Side-chain preferences of a nanobody directed at a bacterial PLAT domain-containing protein

The target is a bacterial PLAT domain-containing protein, and the sequence used here may represent a single domain of it. The site is a largely hydrophobic surface of β-strands and adjoining loops.

Target sequence: MSKPNLLTKGVAQAGHMEWSDVSFTIGAEAANVINVAIQLKNGVGGNRSERTAVFAYLSDDANGDSIAGTAPDGNVAIGTDGVLIPVVADKAFYLISESDGDIDLDIGLTTGADTWYLVVVLPNGDLKVSGAITFAA

Starting nanobody (VHH): EVQLVESGGGLVQPGRSLTLSCAASGFTDPINYMGWYRQAPGKQRELVAAIPYGHKLYADSVKGRFTISRDNAKNSIYLQMNSLRPEDTALYYCAAMGSLTLGFYWGQGTQVTVSS

Predicted structure:
Amino acid sequence: MSKPNLLTKGVAQAGHMEWSDVSFTIGAEAANVINVAIQLKNGVGGNRSERTAVFAYLSDDANGDSIAGTAPDGNVAIGTDGVLIPVVADKAFYLISESDGDIDLDIGLTTGADTWYLVVVLPNGDLKVSGAITFAA
Amino acid sequence: EVQLVESGGGLVQPGRSLTLSCAASGFTDPINYMGWYRQAPGKQRELVAAIPYGHKLYADSVKGRFTISRDNAKNSIYLQMNSLRPEDTALYYCAAMGSLTLGFYWGQGTQVTVSS
């Protein structure tokens, strides 16, 4: 099977604006808290090397289609790295990373069981959605 | 120096439409977030729609009826409100945050009243 390979046809324009990515690490639930670490990436798969602002929100849906209906009752706060500016209390926030692209959130749920997804909106408009953040009853 | 000016509110009957506008001025850095919030009497202010980085985000109660849009050249956002209901009655506020600012700026609000 022989198709022309179009990847060689338009030599890529050097200096394209970076495309950012996000890596999520979802911790285990401990003392009603799950830590979610967020590593912002540069356009070549490395960690970003400057403080970077992103928008984020919790969603009930794995595709991140809308903001969560119910906020975690134990709130959402910075764990160790980053700055959080609330937009909608415990549901939507403007996040600013450390200079190495790190942010981590402590999400608390003190009653019941529930699941959220963390959605990061990158400056280019792309969404990155975490795995399930699940609290056991 | 920073100002957000809302317009387009009014009294309308249920099922009708309105378009709200918000123009931002006085920012010295790029505006990364703009959104619409509303506050009905006796209730807390709530998000209606926002457009962080061009991504349109809606409250569930307005999804499918309201559309947010932004004109970056004018630093303005718009809210097209269709199929209005009495529960949409509220004071509607514009909010914005610049890329280097650690807080929101708020407009004075524009009243929307939906009643027969």

All structures and changes in binding described here are computed, and none has been measured experimentally. Residues are numbered sequentially along each chain, not by an antibody scheme.

In the starting model, the binder's CDR2 lies against target Phe55, Tyr57 and the stretch from Val121 to Pro123. CDR1 and CDR3 together cover target Ile85, Val87 and Tyr94, while the framework meets the target loop from Asp65 to Ile67. Each variant is made from the best design so far and compared with it.

The first variant, Y33I/Y53E, comes out behind the starting design in the prediction. Binder Tyr33 in CDR1 originally rests on target Phe55 and Val87. Binder Tyr53 in CDR2 lies among target Val54, Val121, Leu122 and Pro123 and hydrogen-bonds to the backbone of Ala53. The variant cannot be placed reliably. Losing aromatic surface and bringing charge into a nonpolar patch may both cost, but their effects are not separable here.

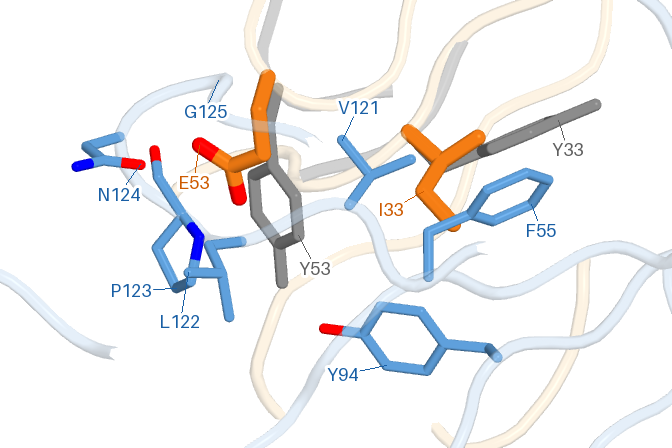
Y33I/Y53E laid onto the earlier pose near target Phe55, Tyr94 and Val121 to Gly125, with old side chains gray, new ones orange and target residues blue. These views use one predicted model apiece and draw its polar contacts as dashes; the discussion ignores those that don't recur across predictions.

K56R/F104R gives a predicted gain and becomes the best design so far. Binder position 56 in CDR2 makes no lasting contact as either lysine or arginine. In CDR3, Arg104 preserves the packing of Phe104 against target Val87 and adds a hydrogen bond to that residue's backbone, as its aliphatic stem and polar tip allow. Binder Tyr53 also gains contact with target Tyr94. The new bond is a plausible cause, although neither substitution is tested alone.

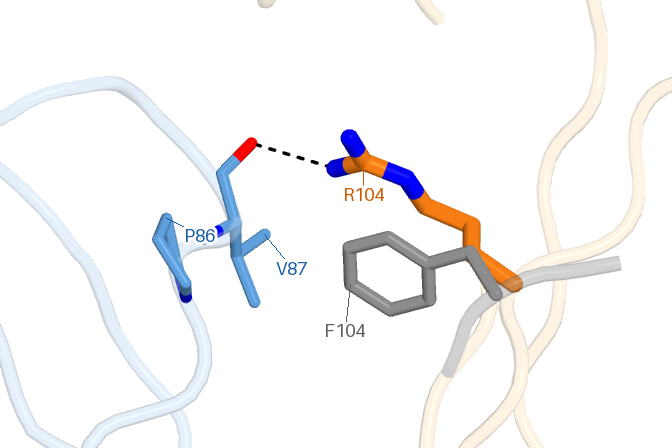
F104R beside target Pro86 and Val87.

With L57F, predicted binding is much weaker. Binder Leu57 in CDR2 fits against target Tyr57, Ser66 and Ile67, whereas the variant has no dependable pose. Phenylalanine is also hydrophobic, so the likely difficulty is the size and shape of its ring.

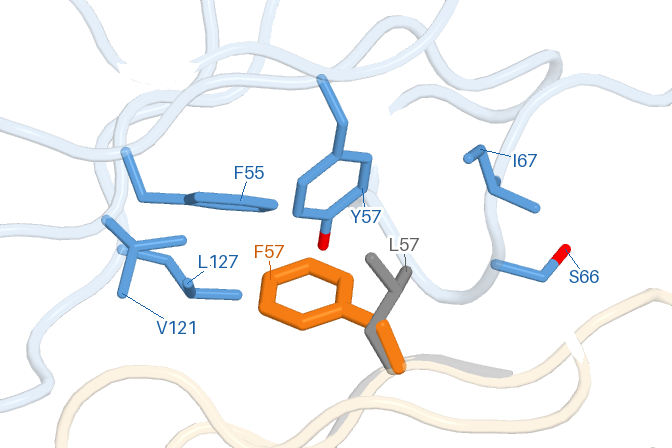
L57F superposed on the earlier pose, with target Phe55, Tyr57, Ser66 and Ile67.

Y53L scores far below the best design so far. Binder Tyr53 spans target Val54, Phe55, Tyr94 and Val121 to Pro123 while bonding to the Ala53 backbone. The leucine variant's placement is uncertain, but a shorter side chain without a ring or hydroxyl probably cannot serve so broad a patch.

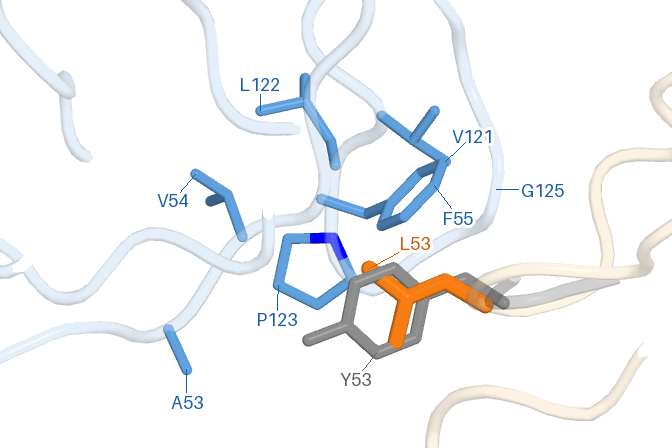
Y53L among target Ala53 to Phe55 and Val121 to Pro123.

M97I brings a large predicted gain and is carried forward. Both methionine and isoleucine at this CDR3 position lie against target Val87 and Tyr94, so the contacts alone do not explain the difference. One possibility is that the stiffer, β-branched isoleucine fits the same surface more snugly.

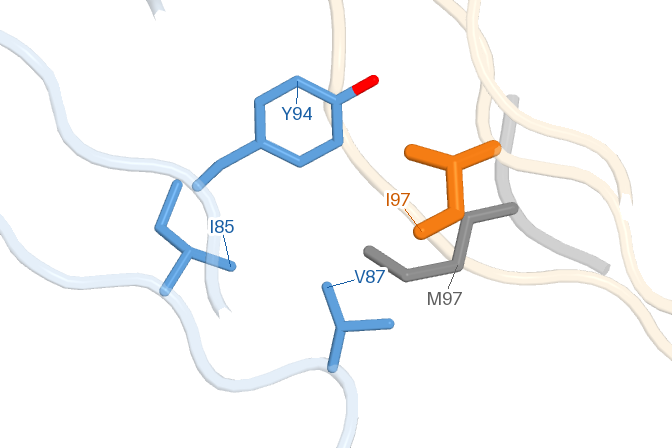
M97I with target Ile85, Val87 and Tyr94.

G103E comes out ahead in the prediction and is also retained. Binder Gly103 in CDR3 has no stable contact with the target, while Glu103 forms a salt bridge with target Lys3. The gain probably comes from pairing with a charge that glycine, having no side chain, cannot reach.

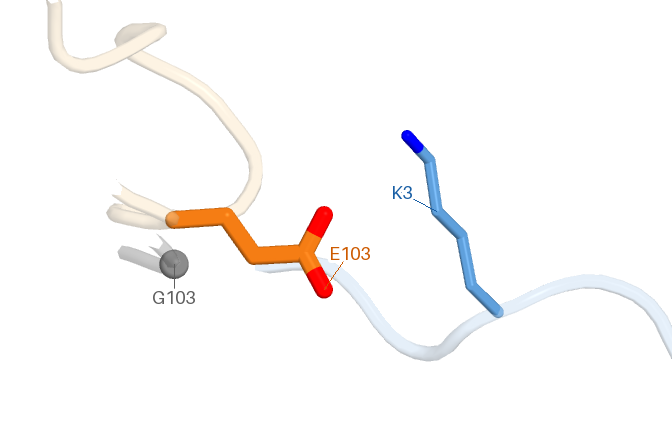
G103E and target Lys3.

L102M leaves predicted binding about the same and is not adopted. Like leucine, methionine at this CDR3 position touches target Leu6, Ile85 and Tyr94, suggesting that either nonpolar chain suits the space. A new contact between binder Leu100 and target Gln13 brings no evident advantage.

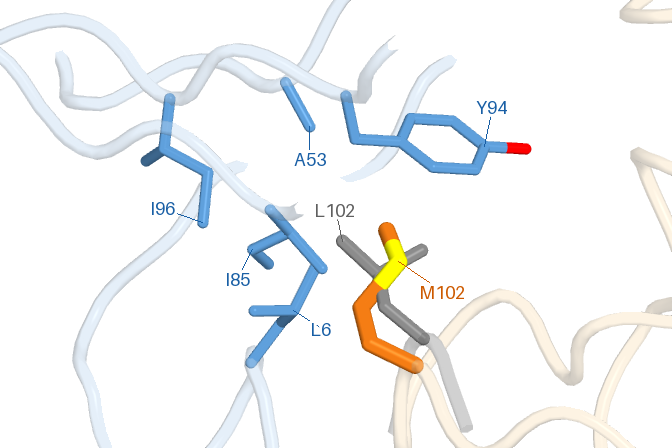
L102M near target Leu6, Ile85, Tyr94 and Ile96.

A large predicted loss follows L57D/S99Y. Beforehand, binder Leu57 sits against target Tyr57, Ser66 and Ile67, and binder Ser99 in CDR3 only grazes target Leu6. The variant yields no trustworthy complex. Burying aspartate in place of leucine should be costly, though the bulky tyrosine may contribute as well.

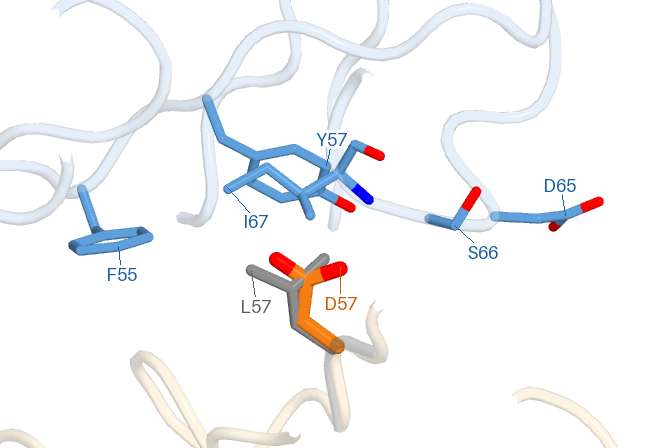
L57D overlaid on the earlier pose beside target Tyr57 and Asp65 to Ile67.

P52Y/Y53E falls far behind in the prediction. Binder Pro52 normally contacts target Phe55, next to the hydrophobic patch covered by binder Tyr53, and the replacements cannot be located with confidence. Glutamate seems a poor match for that patch, and exchanging proline for tyrosine could also reshape CDR2.

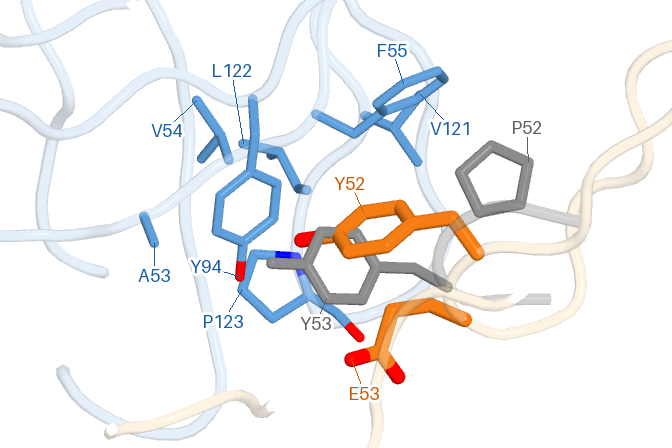
P52Y/Y53E with target Val54, Phe55, Tyr94 and Val121 to Pro123.

Predicted binding is far weaker with Y33R. In the best design so far, binder Tyr33 lies across target Phe55, Val87 and Tyr94. No reliable arrangement emerges for the arginine variant, presumably because a flexible, charged chain stands in poorly for a ring among these residues.

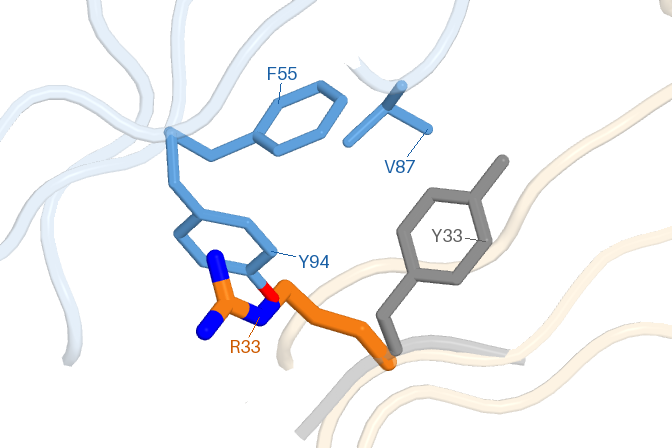
Y33R placed on the earlier pose with target Phe55, Val87 and Tyr94.

Y33M/L102I also scores far below the best design so far. Binder Met33 keeps target Tyr94 but loses Phe55 and Val87, while binder Ile102 keeps target Ile85 and exchanges Leu6 and Tyr94 for Ile96. Further away, binder Leu47 leaves target Ile67, and binder Tyr53 leaves target Phe55 and Tyr94. Binder Leu57 now reaches target Phe55, and binder Arg104 bonds to the backbone of target Pro86, apparently without compensating. The interface seems to shift, and either substitution could be responsible.

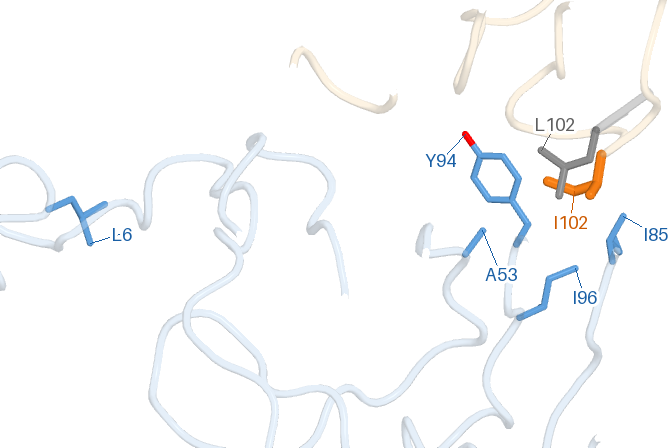
L102I among target Leu6, Ile85, Tyr94 and Ile96.

R104K comes out about level in the prediction, so arginine stays. Lysine reproduces both the packing against target Val87 and the hydrogen bond to its backbone, as might be expected of another long chain ending in a donor.

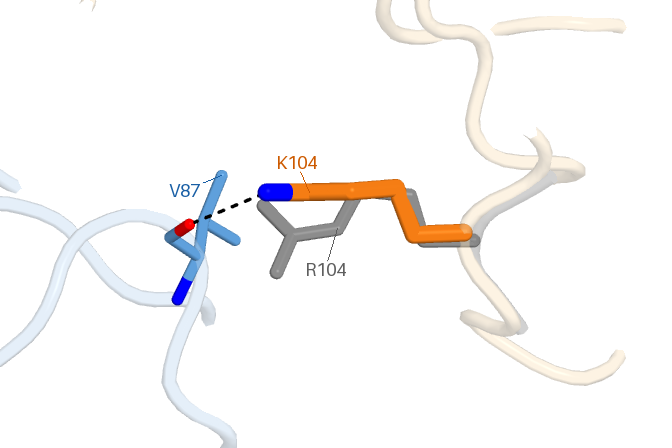
R104K beside target Val87.

Y33P produces a large predicted loss. Binder Pro33 still meets target Phe55 and Tyr94 but not Val87, and binder Tyr53 loses target Tyr94. An added hydrogen bond from binder Arg104 to the target Pro86 backbone again fails to offset the change. Together with the other replacements at position 33, this suggests a need for the breadth of the tyrosine ring.

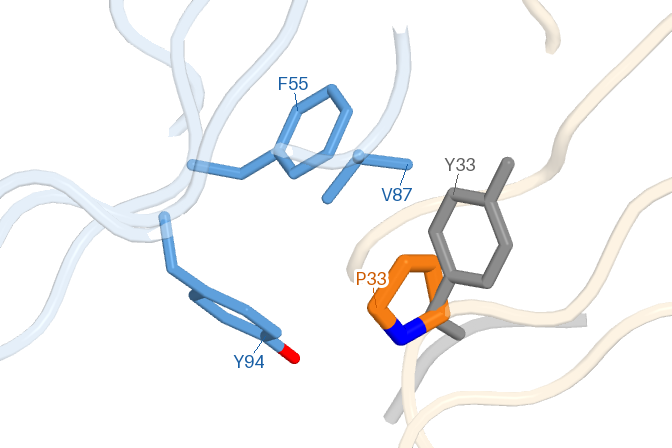
Y33P with target Phe55, Val87 and Tyr94.

With R104Q, predicted binding is essentially unchanged, and arginine is again kept. Glutamine only brushes target Val87 and lacks the backbone hydrogen bond. That bond therefore appears dispensable in this design, which weakens it as an explanation for the earlier gain from K56R/F104R.

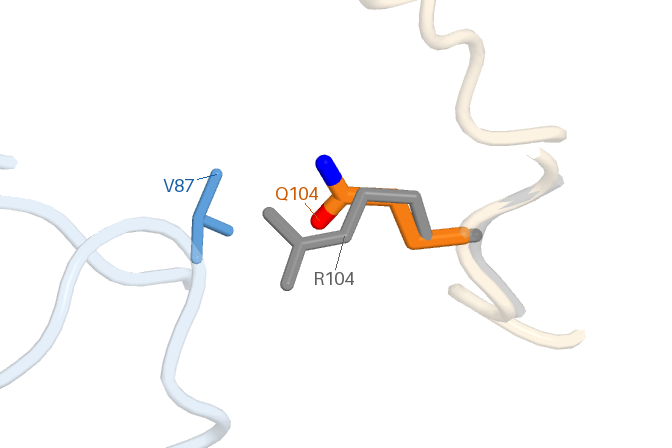
R104Q next to target Val87.

Y53H/L57P comes out far behind in the prediction. It replaces binder Tyr53, on the patch around target Phe55 and Val121, and binder Leu57, beside target Tyr57 and Ile67, and leaves the binding mode unresolved. Histidine is smaller and more polar than tyrosine, and proline restricts the backbone, so either could disturb CDR2.

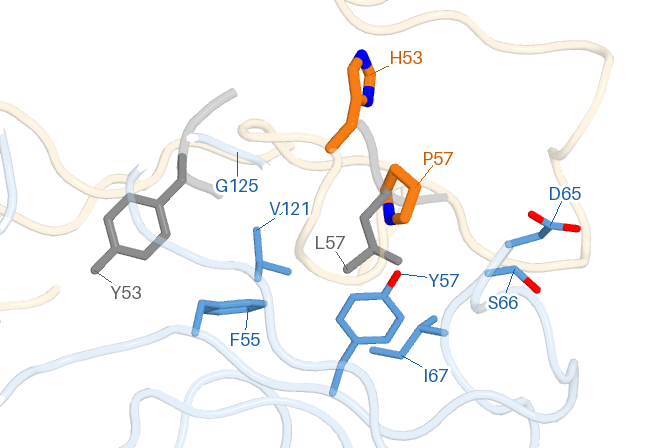
Y53H/L57P laid onto the earlier pose with target Phe55, Tyr57, Ile67 and Val121.

N32G/L57G makes predicted binding much weaker. Binder Asn32 in CDR1, hydrogen-bonded to target Tyr94 at the start, by now makes only glancing contact with it, whereas binder Leu57 still rests on target Tyr57, Ser66 and Ile67. The variant has no convincing placement. Loss of the leucine's packing would fit the other results at position 57, though either glycine might also loosen its loop.

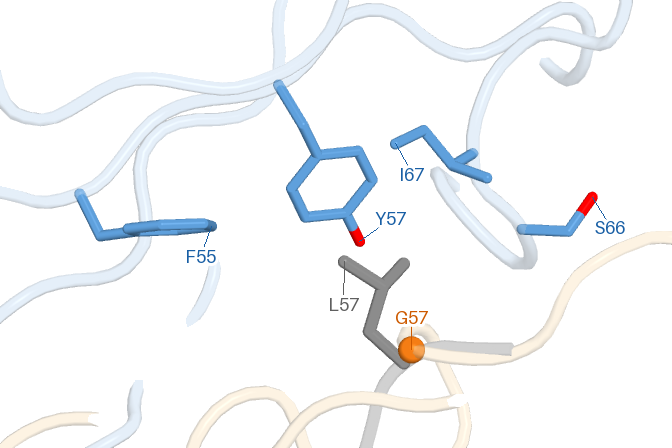
L57G superposed on the earlier pose with target Phe55, Tyr57, Ser66 and Ile67.

The best design overall carries K56R/M97I/G103E/F104R. It scores far above the starting design, and its interface is predicted with confidence.

Final sequence: EVQLVESGGGLVQPGRSLTLSCAASGFTDPINYMGWYRQAPGKQRELVAAIPYGHRLYADSVKGRFTISRDNAKNSIYLQMNSLRPEDTALYYCAAIGSLTLERYWGQGTQVTVSS

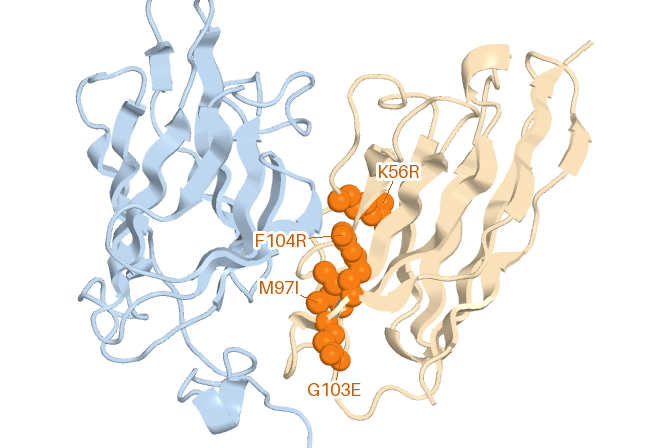
The final complex, with the target pale blue, the binder pale orange and the side chains that differ from the start as orange spheres.

The predictions favor a binder that covers this target's hydrophobic strands with closely fitted side chains. On the binder, that means tyrosine at 33 over target Phe55, Val87 and Tyr94, tyrosine at 53 across target Val54, Phe55 and Val121 to Pro123, and leucine at 57 against target Tyr57, Ser66 and Ile67. In CDR3, isoleucine is strongly preferred to methionine at 97, leucine or methionine serves at 102, and glutamate at 103 pairs usefully with target Lys3. Position 104 accepts arginine, lysine or glutamine about equally. Binder His55 bonds to target Tyr57 and binder Lys63 to target Asp65 in the model, although neither is varied. The predictions argue against charged or smaller replacements for binder Tyr33 and Tyr53 and against phenylalanine at 57. Aspartate, proline and glycine at 57 also look unfavorable, though each appears only alongside another substitution.